Q: What surface does the nanobody cover on its target, the regulatory protein Spx from Pseudomonadota? Here are the sequences.

Target: MITVFGIRNCDTMKKAFAWLEANGVPYEFCDYRQPGVVAALLPEWNRHAGWQALLNTRGLTWRRLAADERAGIDEERALSLMVAHPTLIRRPVVACGGQLLVGFSPECFASLLDAGSVGQRMPDGEAVQGGHGS

Starting binder: QVQLQESGGGLVQPGGSLRLSCAASGFTFSNYTMSWVRQAPGEGREWVSTISRDGSSTYYADSVEGRFTIARDNVKNTLYLLMDSLKSDDTAVYYCARTDISSALSLFSYWGQGTQVTVSS

Backbone model:
């Protein structure tokens, strides 16, 4: 199962959804502005992709930050900002079988054609197979 | 298999303190980010706090920041929530939850049975 994180009604997200649908890749969507989503998942997202890949410094939210909030950005500061301002996170974030893709391009998403049909063990040696509520 | 068992809930007066524990088994505890989630009567589940694998990063909901402290002991495979300055609005069943990169739609894919915290004067 593919999980797509982001914000609905964004041009990049619409392109990602269209690509997944055109290629027959089943997915679930999660709006990461929901309370707790970023805080719960960002430590793992950072471990897999790194904060520099996750932080969107080309958008309006970044430009609206105070200059002292942007200065000398490092891992700890970037994570803190992304929890406080989820729109600072590049979208989509796509989780598939313990792999993480950040941003949309057909080249990047092409890897999902191999992995997206498989519900595999997580890379940390623990099996996770959509076991919600049990 | 994955098991999470919460304990430490109870009845307390406003301003009181409680320490919740969550015993984990059936997985390598130190490989996972862990969270506390609560559910008040008649309401949906509310995220409370999250702690990273090694405990180096902690995050709190605005409603509890400054009053609650999340901690973990990776030797004892136990997650904790230290609750101070409790208010009636903190009355809820508290759940321990394991999180990973694929669990956001069901943020609580693996959770315990819950422990009741009741704050009343």
């Amino acid at each position: 199962m593919i999980t797509v994180f982001g914000i609905r009604n964004c041009d990049t997200m619409k392109k990602a959804f269209a690509w997944l649908e055109a290629n027959g890749v089943p997915y679930e969507f999660c709006d990461y502005r929901q309370p707790g989503v970023v805080a719960a998942l960002l430590p793992e997202w950072n471990r897999h992709a790194g904060w520099q890949a996750l932080l969107n410094t080309r958008g309006l939210t970044w430009r609206r930050l105070a200059a002292d909030e942007r200065a000398g950005i490092d891992e700890e500061r970037a994570l803190s900002l992304m929890v406080a301002h989820p729109t600072l996170i590049r979208r989509p974030v796509v989780a598939c079988g313990g792999q993480l893709l950040v941003g949309f391009s057909p080249e990047c998403f092409a890897s999902l054609l191999d992995a997206g049909s498989v519900g595999q063990r997580m890379p940390d040696g623990e099996a996770v197979q959509g076991g919600h509520g049990s | 298999q994955v098991q999470l068992q919460e304990s430490g809930g109870g009845l307390v007066q406003p301003g009181g303190s409680l320490r919740l524990s969550c015993a984990a088994s059936g997985f390598t505890f130190s490989n996972y980010t862990m969270s506390w989630v609560r559910q008040a009567p008649g309401e949906g589940r509310e995220w409370v706090s999250t702690i990273s694998r090694d405990g180096s990063s902690t995050y709190y909901a605005d409603s509890v920041e400054g009053r609650f402290t999340i901690a973990r002991d990776n030797v004892k495979n136990t997650l904790y929530l230290l609750m101070d300055s409790l208010k009636s609005d903190d009355t809820a069943v508290y759940y321990c939850a394991r999180t990973d990169i694929s669990s956001a739609l069901s943020l609580f894919s693996y959770w315990g049975q819950g422990t009741q915290v009741t704050v009343s004067s």

A: It mainly covers a helical stretch, from the small, nonpolar target residues A39 and A40 to the charged E44 and R47, and reaches E28 on a nearby strand. Numbering is sequential along each chain, with no antibody scheme. All structures and binding effects here are computed, and none is measured.

Q: The first step is T99V, in the binder's CDR3. Is this variant a weaker or stronger partner?

A: Apparently neither, by prediction, so the starting design remains the current lead. Threonine and valine have similar branched shapes and both rest against target A40, suggesting that the hydroxyl adds little.

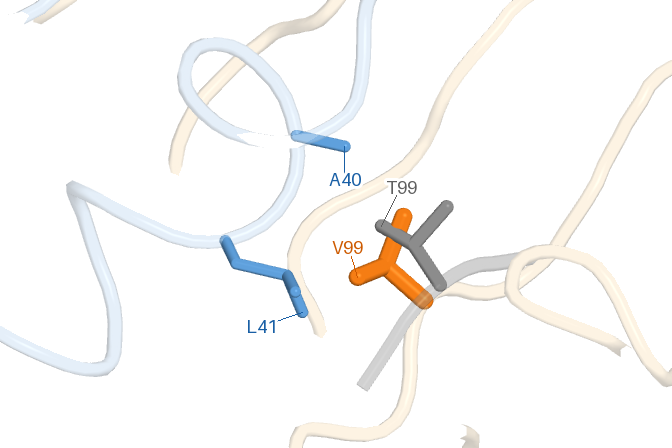
T99V beside target A40 and L41, with the old side chain gray, the new one orange and target residues blue. Dashes in these pictures mark polar contacts in a single prediction; the text follows the consensus of the predictions, so the two can differ.

Q: How does S57Y, in CDR2, affect affinity?

A: Predicted affinity increases, and this becomes the current lead. Serine has no lasting contact, whereas tyrosine hydrogen-bonds to target E75 and lies against E75, E76 and L79 as the binder shifts. The long aromatic side chain probably helps by reaching a patch that serine cannot.

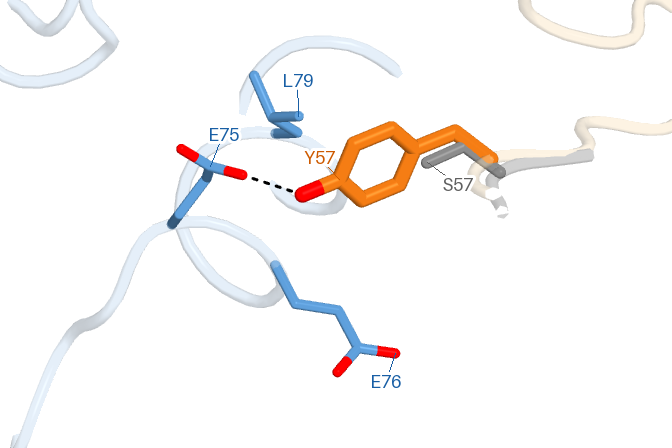
S57Y with target E75, E76 and L79.

Q: Does L105S, in CDR3, leave affinity intact?

A: Predicted affinity actually rises, and the change is kept. Serine gives up leucine's contact with target E28, but binder I101 gains target W45 and H48, and binder A104 gains target F5. Removing a greasy side chain from beside a carboxylate may let the loop settle better.

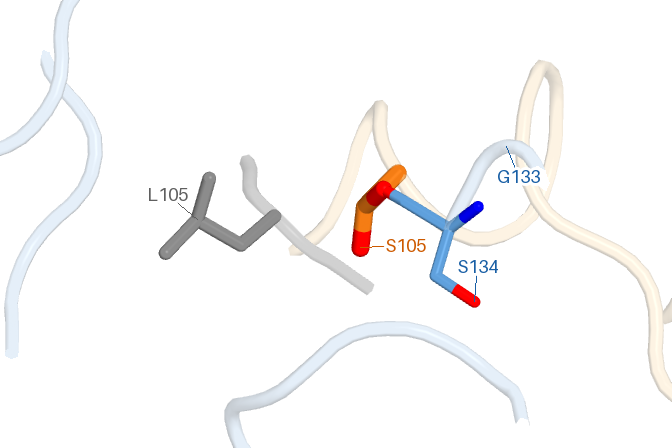
L105S near target G133 and S134, with the old binder laid onto the new pose.

Q: Does A104G, next door, make a weaker or stronger partner?

A: Neither, the prediction suggests, so alanine stays. Its methyl group sits against target F5 and C30, while glycine only grazes them, along with T3 and E28. That packing seems dispensable.

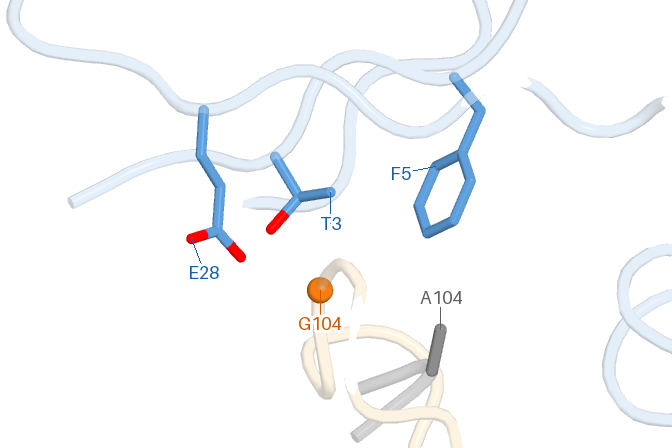
A104G near target T3, F5 and E28, with the old binder laid onto the new pose.

Q: What is the effect of Y59I, in CDR2?

A: Predicted affinity falls sharply, and tyrosine stays. Isoleucine still meets target A39 and V83, but the binder moves. Despite some new contacts, binder Y57 loses its hydrogen bond to target E75 and its contact with E76, and binder I101 leaves target W45. The flat ring may set a docking angle that a branched side chain cannot maintain.

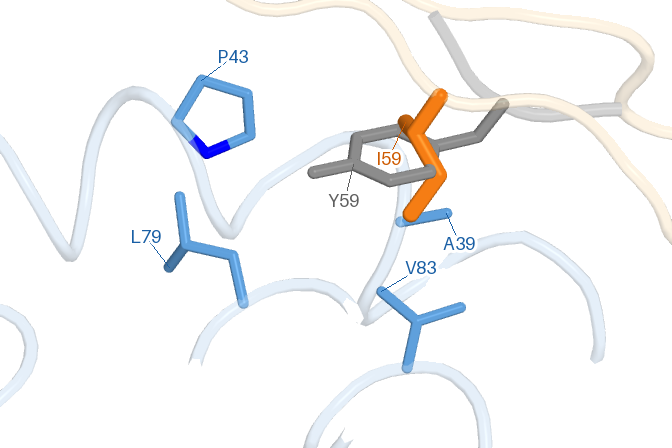
Y59I with target A39, P43, L79 and V83.

Q: Is affinity preserved with S35G, in CDR1?

A: No, modelled affinity drops, so the current lead stands. Serine only brushes target A40, and glycine has no stable contact. The pose shifts and binder A104 leaves target F5. So faint a contact hardly explains the result, though glycine might loosen the backbone.

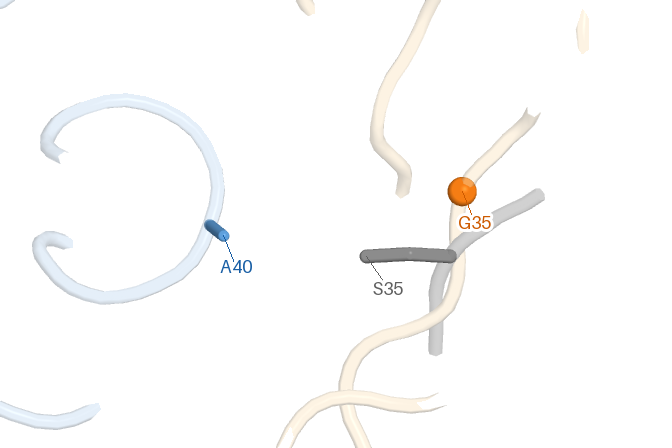
S35G beside target A40.

Q: Is the S106L variant, changed in CDR3, a weaker or stronger partner?

A: It is predicted to be about the same and is not carried forward. Neither side chain holds a contact with the target, so the extra hydrophobic surface presumably has nothing to cover.

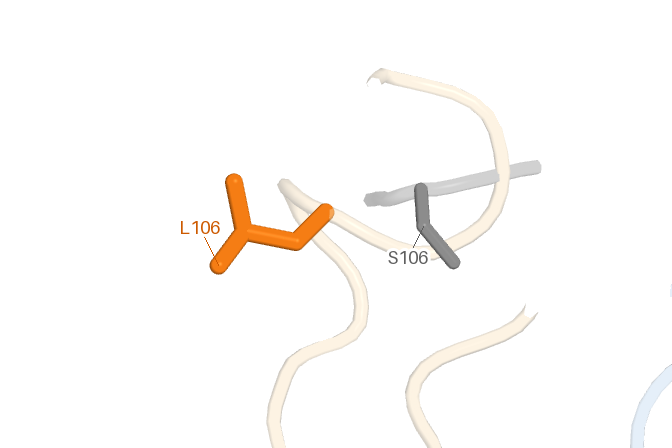
S106L, with no target residue close enough to draw.

Q: Evaluate S35M in CDR1 together with T99S in CDR3.

A: Computed affinity decreases, and neither is kept. In the current lead both positions only skim target A40. Methionine now presses on it and serine hydrogen-bonds to its backbone. However, binder T33 loses its hydrogen bond to target E44, and binder T50 and I101 lose target A40 and H48, respectively. The gains seem to cost more elsewhere, though neither change can be blamed alone.

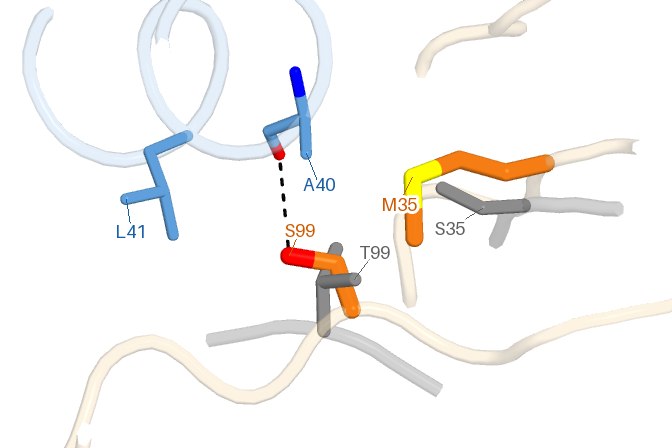
S35M and T99S with target A40 and L41.

Q: Does T33Q, in CDR1, leave affinity intact?

A: No, predicted affinity drops steeply, so threonine remains. It touches and hydrogen-bonds to target E44. Glutamine touches target P43 and E44 but bonds to the backbone of A40 instead. The pose shifts, and although binder S103 gains a hydrogen bond to target E28, CDR3 loses contacts with target W45, H48 and F5. Glutamine is probably too long for this spot.

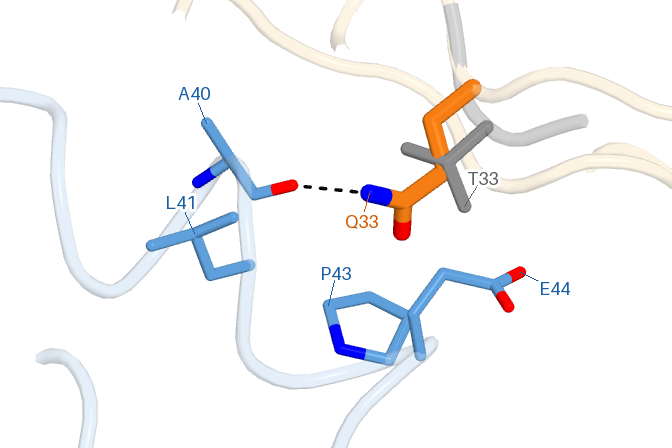
T33Q with target A40, L41, P43 and E44.

Q: Does pairing A104G with L107I in CDR3 give a weaker or stronger partner?

A: Stronger, according to the prediction, and both join the current lead. Isoleucine keeps leucine's contact with target V37 and trades A40 for L41, while glycine gives up packing on target F5 and C30. Binder S105 now touches and hydrogen-bonds to target E28, although binder I101 leaves target E44 and W45. Since A104G alone is neutral, the gain likely comes from L107I or from the combination.

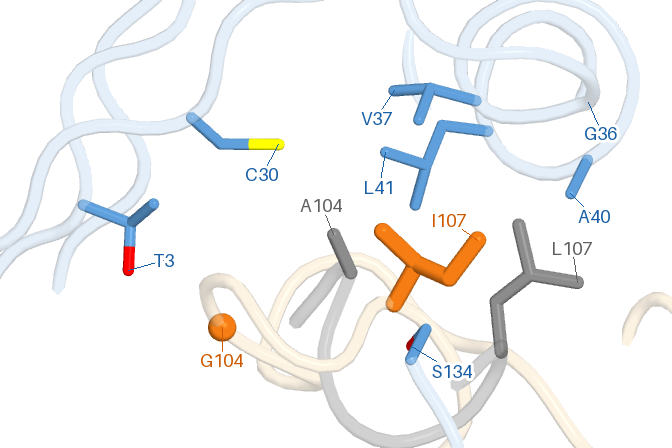
A104G and L107I with target residues including C30, V37, A40 and L41.

Q: What do Y57R in CDR2 and S105L in CDR3 do to affinity together?

A: Predicted affinity decreases greatly, and both are discarded. Arginine forms a salt bridge with target E75 and keeps L79, but lacks tyrosine's packing on E75 and E76. Leucine loses serine's hold on target E28, and as the pose shifts, binder S52 leaves target P43. The salt bridge apparently cannot offset these combined losses.

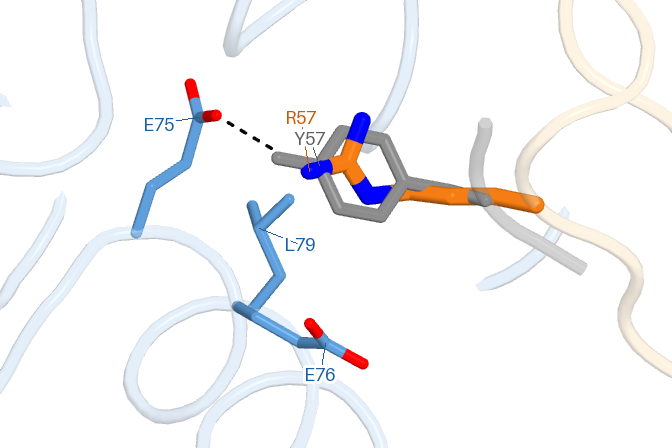
Y57R with target E75, E76 and L79.

Q: Does affinity hold with Y57K alone?

A: No, it is expected to fall a long way, so tyrosine stays. Lysine keeps only target L79, losing the hydrogen bond and the packing on E75 and E76. CDR3 also loses packing on target G98 and E28. Although this patch is acidic, it seems to prefer a hydroxyl-bearing ring to a flexible, positively charged chain.

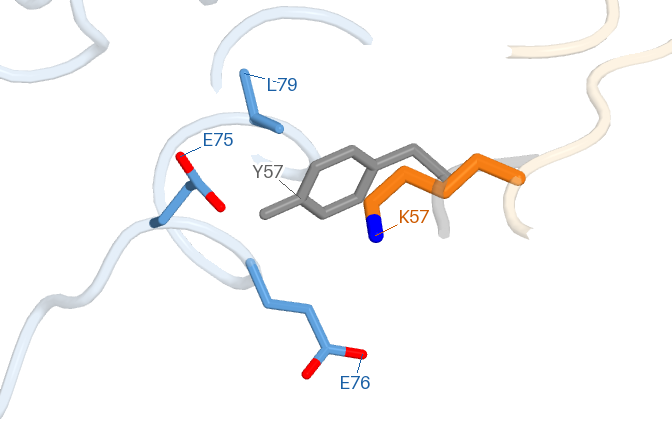
Y57K with target E75, E76 and L79.

Q: Is the T99N variant, in CDR3, a weaker or stronger partner?

A: Much weaker, as modelled, and it is dropped. Threonine in the current lead rests on target L41, whereas asparagine meets A40. Binder T33 loses packing on target P43 and E44, and binder I101 gains target L41 but loses H48. Given that valine is tolerated in the starting design, a compact branched shape may be what matters.

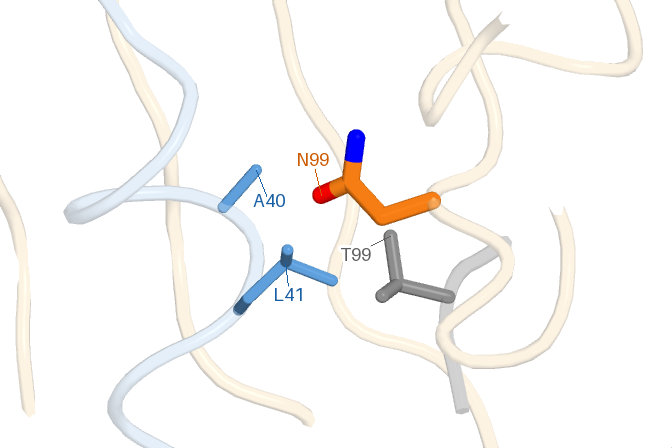
T99N beside target A40 and L41.

Q: Evaluate the effect of D100R, also in CDR3.

A: Predicted affinity decreases, so aspartate remains. It lightly touches target L41 and E44, while arginine reaches target D124 in a loop. The binder shifts, gaining contacts at target A40, E44 and W45 but losing others at P43, G98 and E28. Reaching that loop may pull it from a better position.

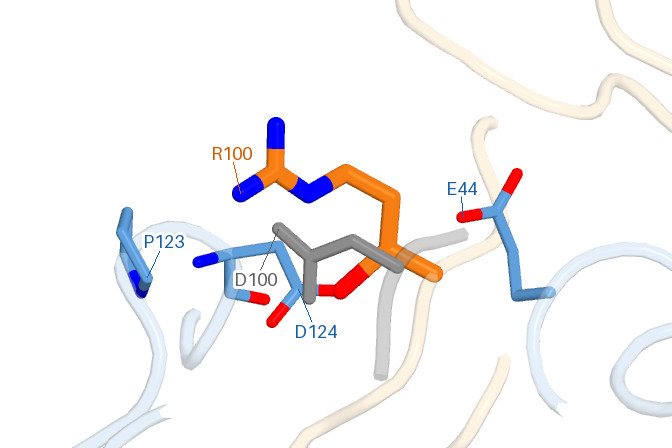
D100R with target E44, P123 and D124.

Q: Do I101T and S105V together, both in CDR3, leave affinity intact?

A: No, computed affinity drops, and the current lead is unchanged. Isoleucine lies against target H48, G98 and L100, while the smaller threonine meets L41 and E44 in a shifted pose. Valine still touches target E28 but lacks serine's hydroxyl for the hydrogen bond. Either loss could be responsible.

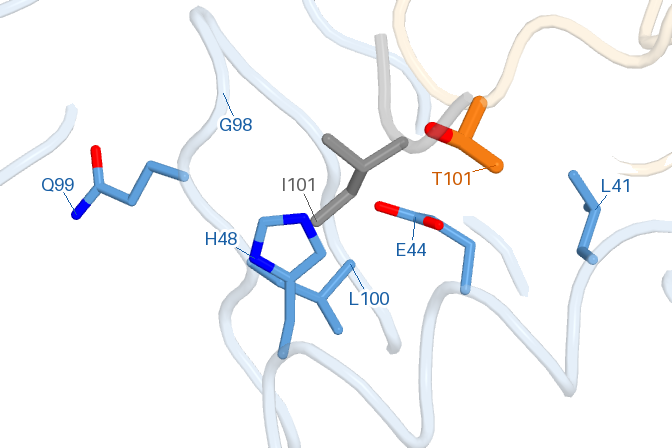
I101T with target residues including L41, E44, H48, G98 and L100.

Q: Does Y32R, in CDR1, make a weaker or stronger partner?

A: Weaker, by prediction, so it is not kept. Tyrosine grazes target E44 and D124, and arginine only grazes E126. The pose moves, adding contacts at target A40 and E44 while binder T33 loses target P43 and binder I101 loses target G98 and L100. The cost is probably indirect.

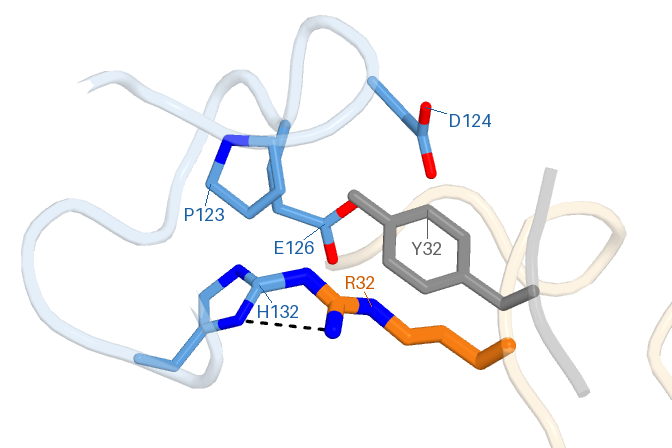
Y32R with target P123, D124, E126 and H132.

Q: Which design is best overall?

A: The one carrying S57Y, A104G, L105S and L107I. It is predicted to bind far better than the start, and its interface is modelled with confidence.

Final binder: QVQLQESGGGLVQPGGSLRLSCAASGFTFSNYTMSWVRQAPGEGREWVSTISRDGSYTYYADSVEGRFTIARDNVKNTLYLLMDSLKSDDTAVYYCARTDISSGSSIFSYWGQGTQVTVSS

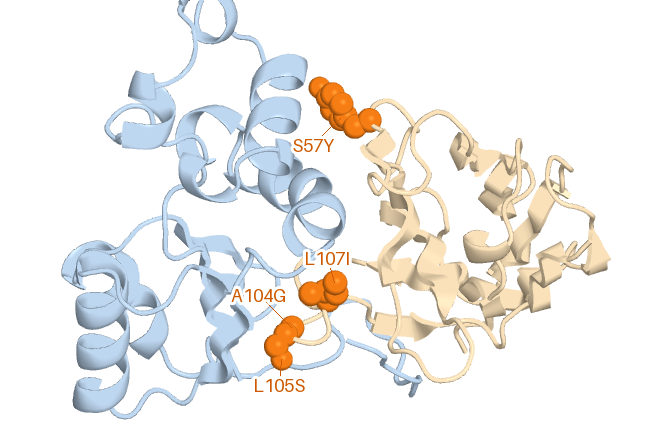
The final complex, with the target pale blue, the binder pale orange and side chains that differ from the start as orange spheres.

Q: What does this target want from a binder?

A: The predictions favor close packing along the target surface from G36 to E44, supplied by binder W47, T50, S52, Y59, I107 and F108, with a small branched residue at binder position 99. At target E44, they favor a short hydrogen-bonding partner, binder T33, alongside a salt bridge from binder R53.

They also favor tyrosines at binder positions 57 and 59, covering the target helix from E75 to V83. In CDR3 they favor serine at 105 beside target E28 and, less certainly, a hydrophobic residue at 101 against target H48, G98 and L100.

They disfavor adding positive charge at binder positions 32, 57 or 100 merely because acidic residues are near, as well as amide side chains at 33 or 99 and glycine at 35. A new contact is often a poor trade when it displaces existing ones.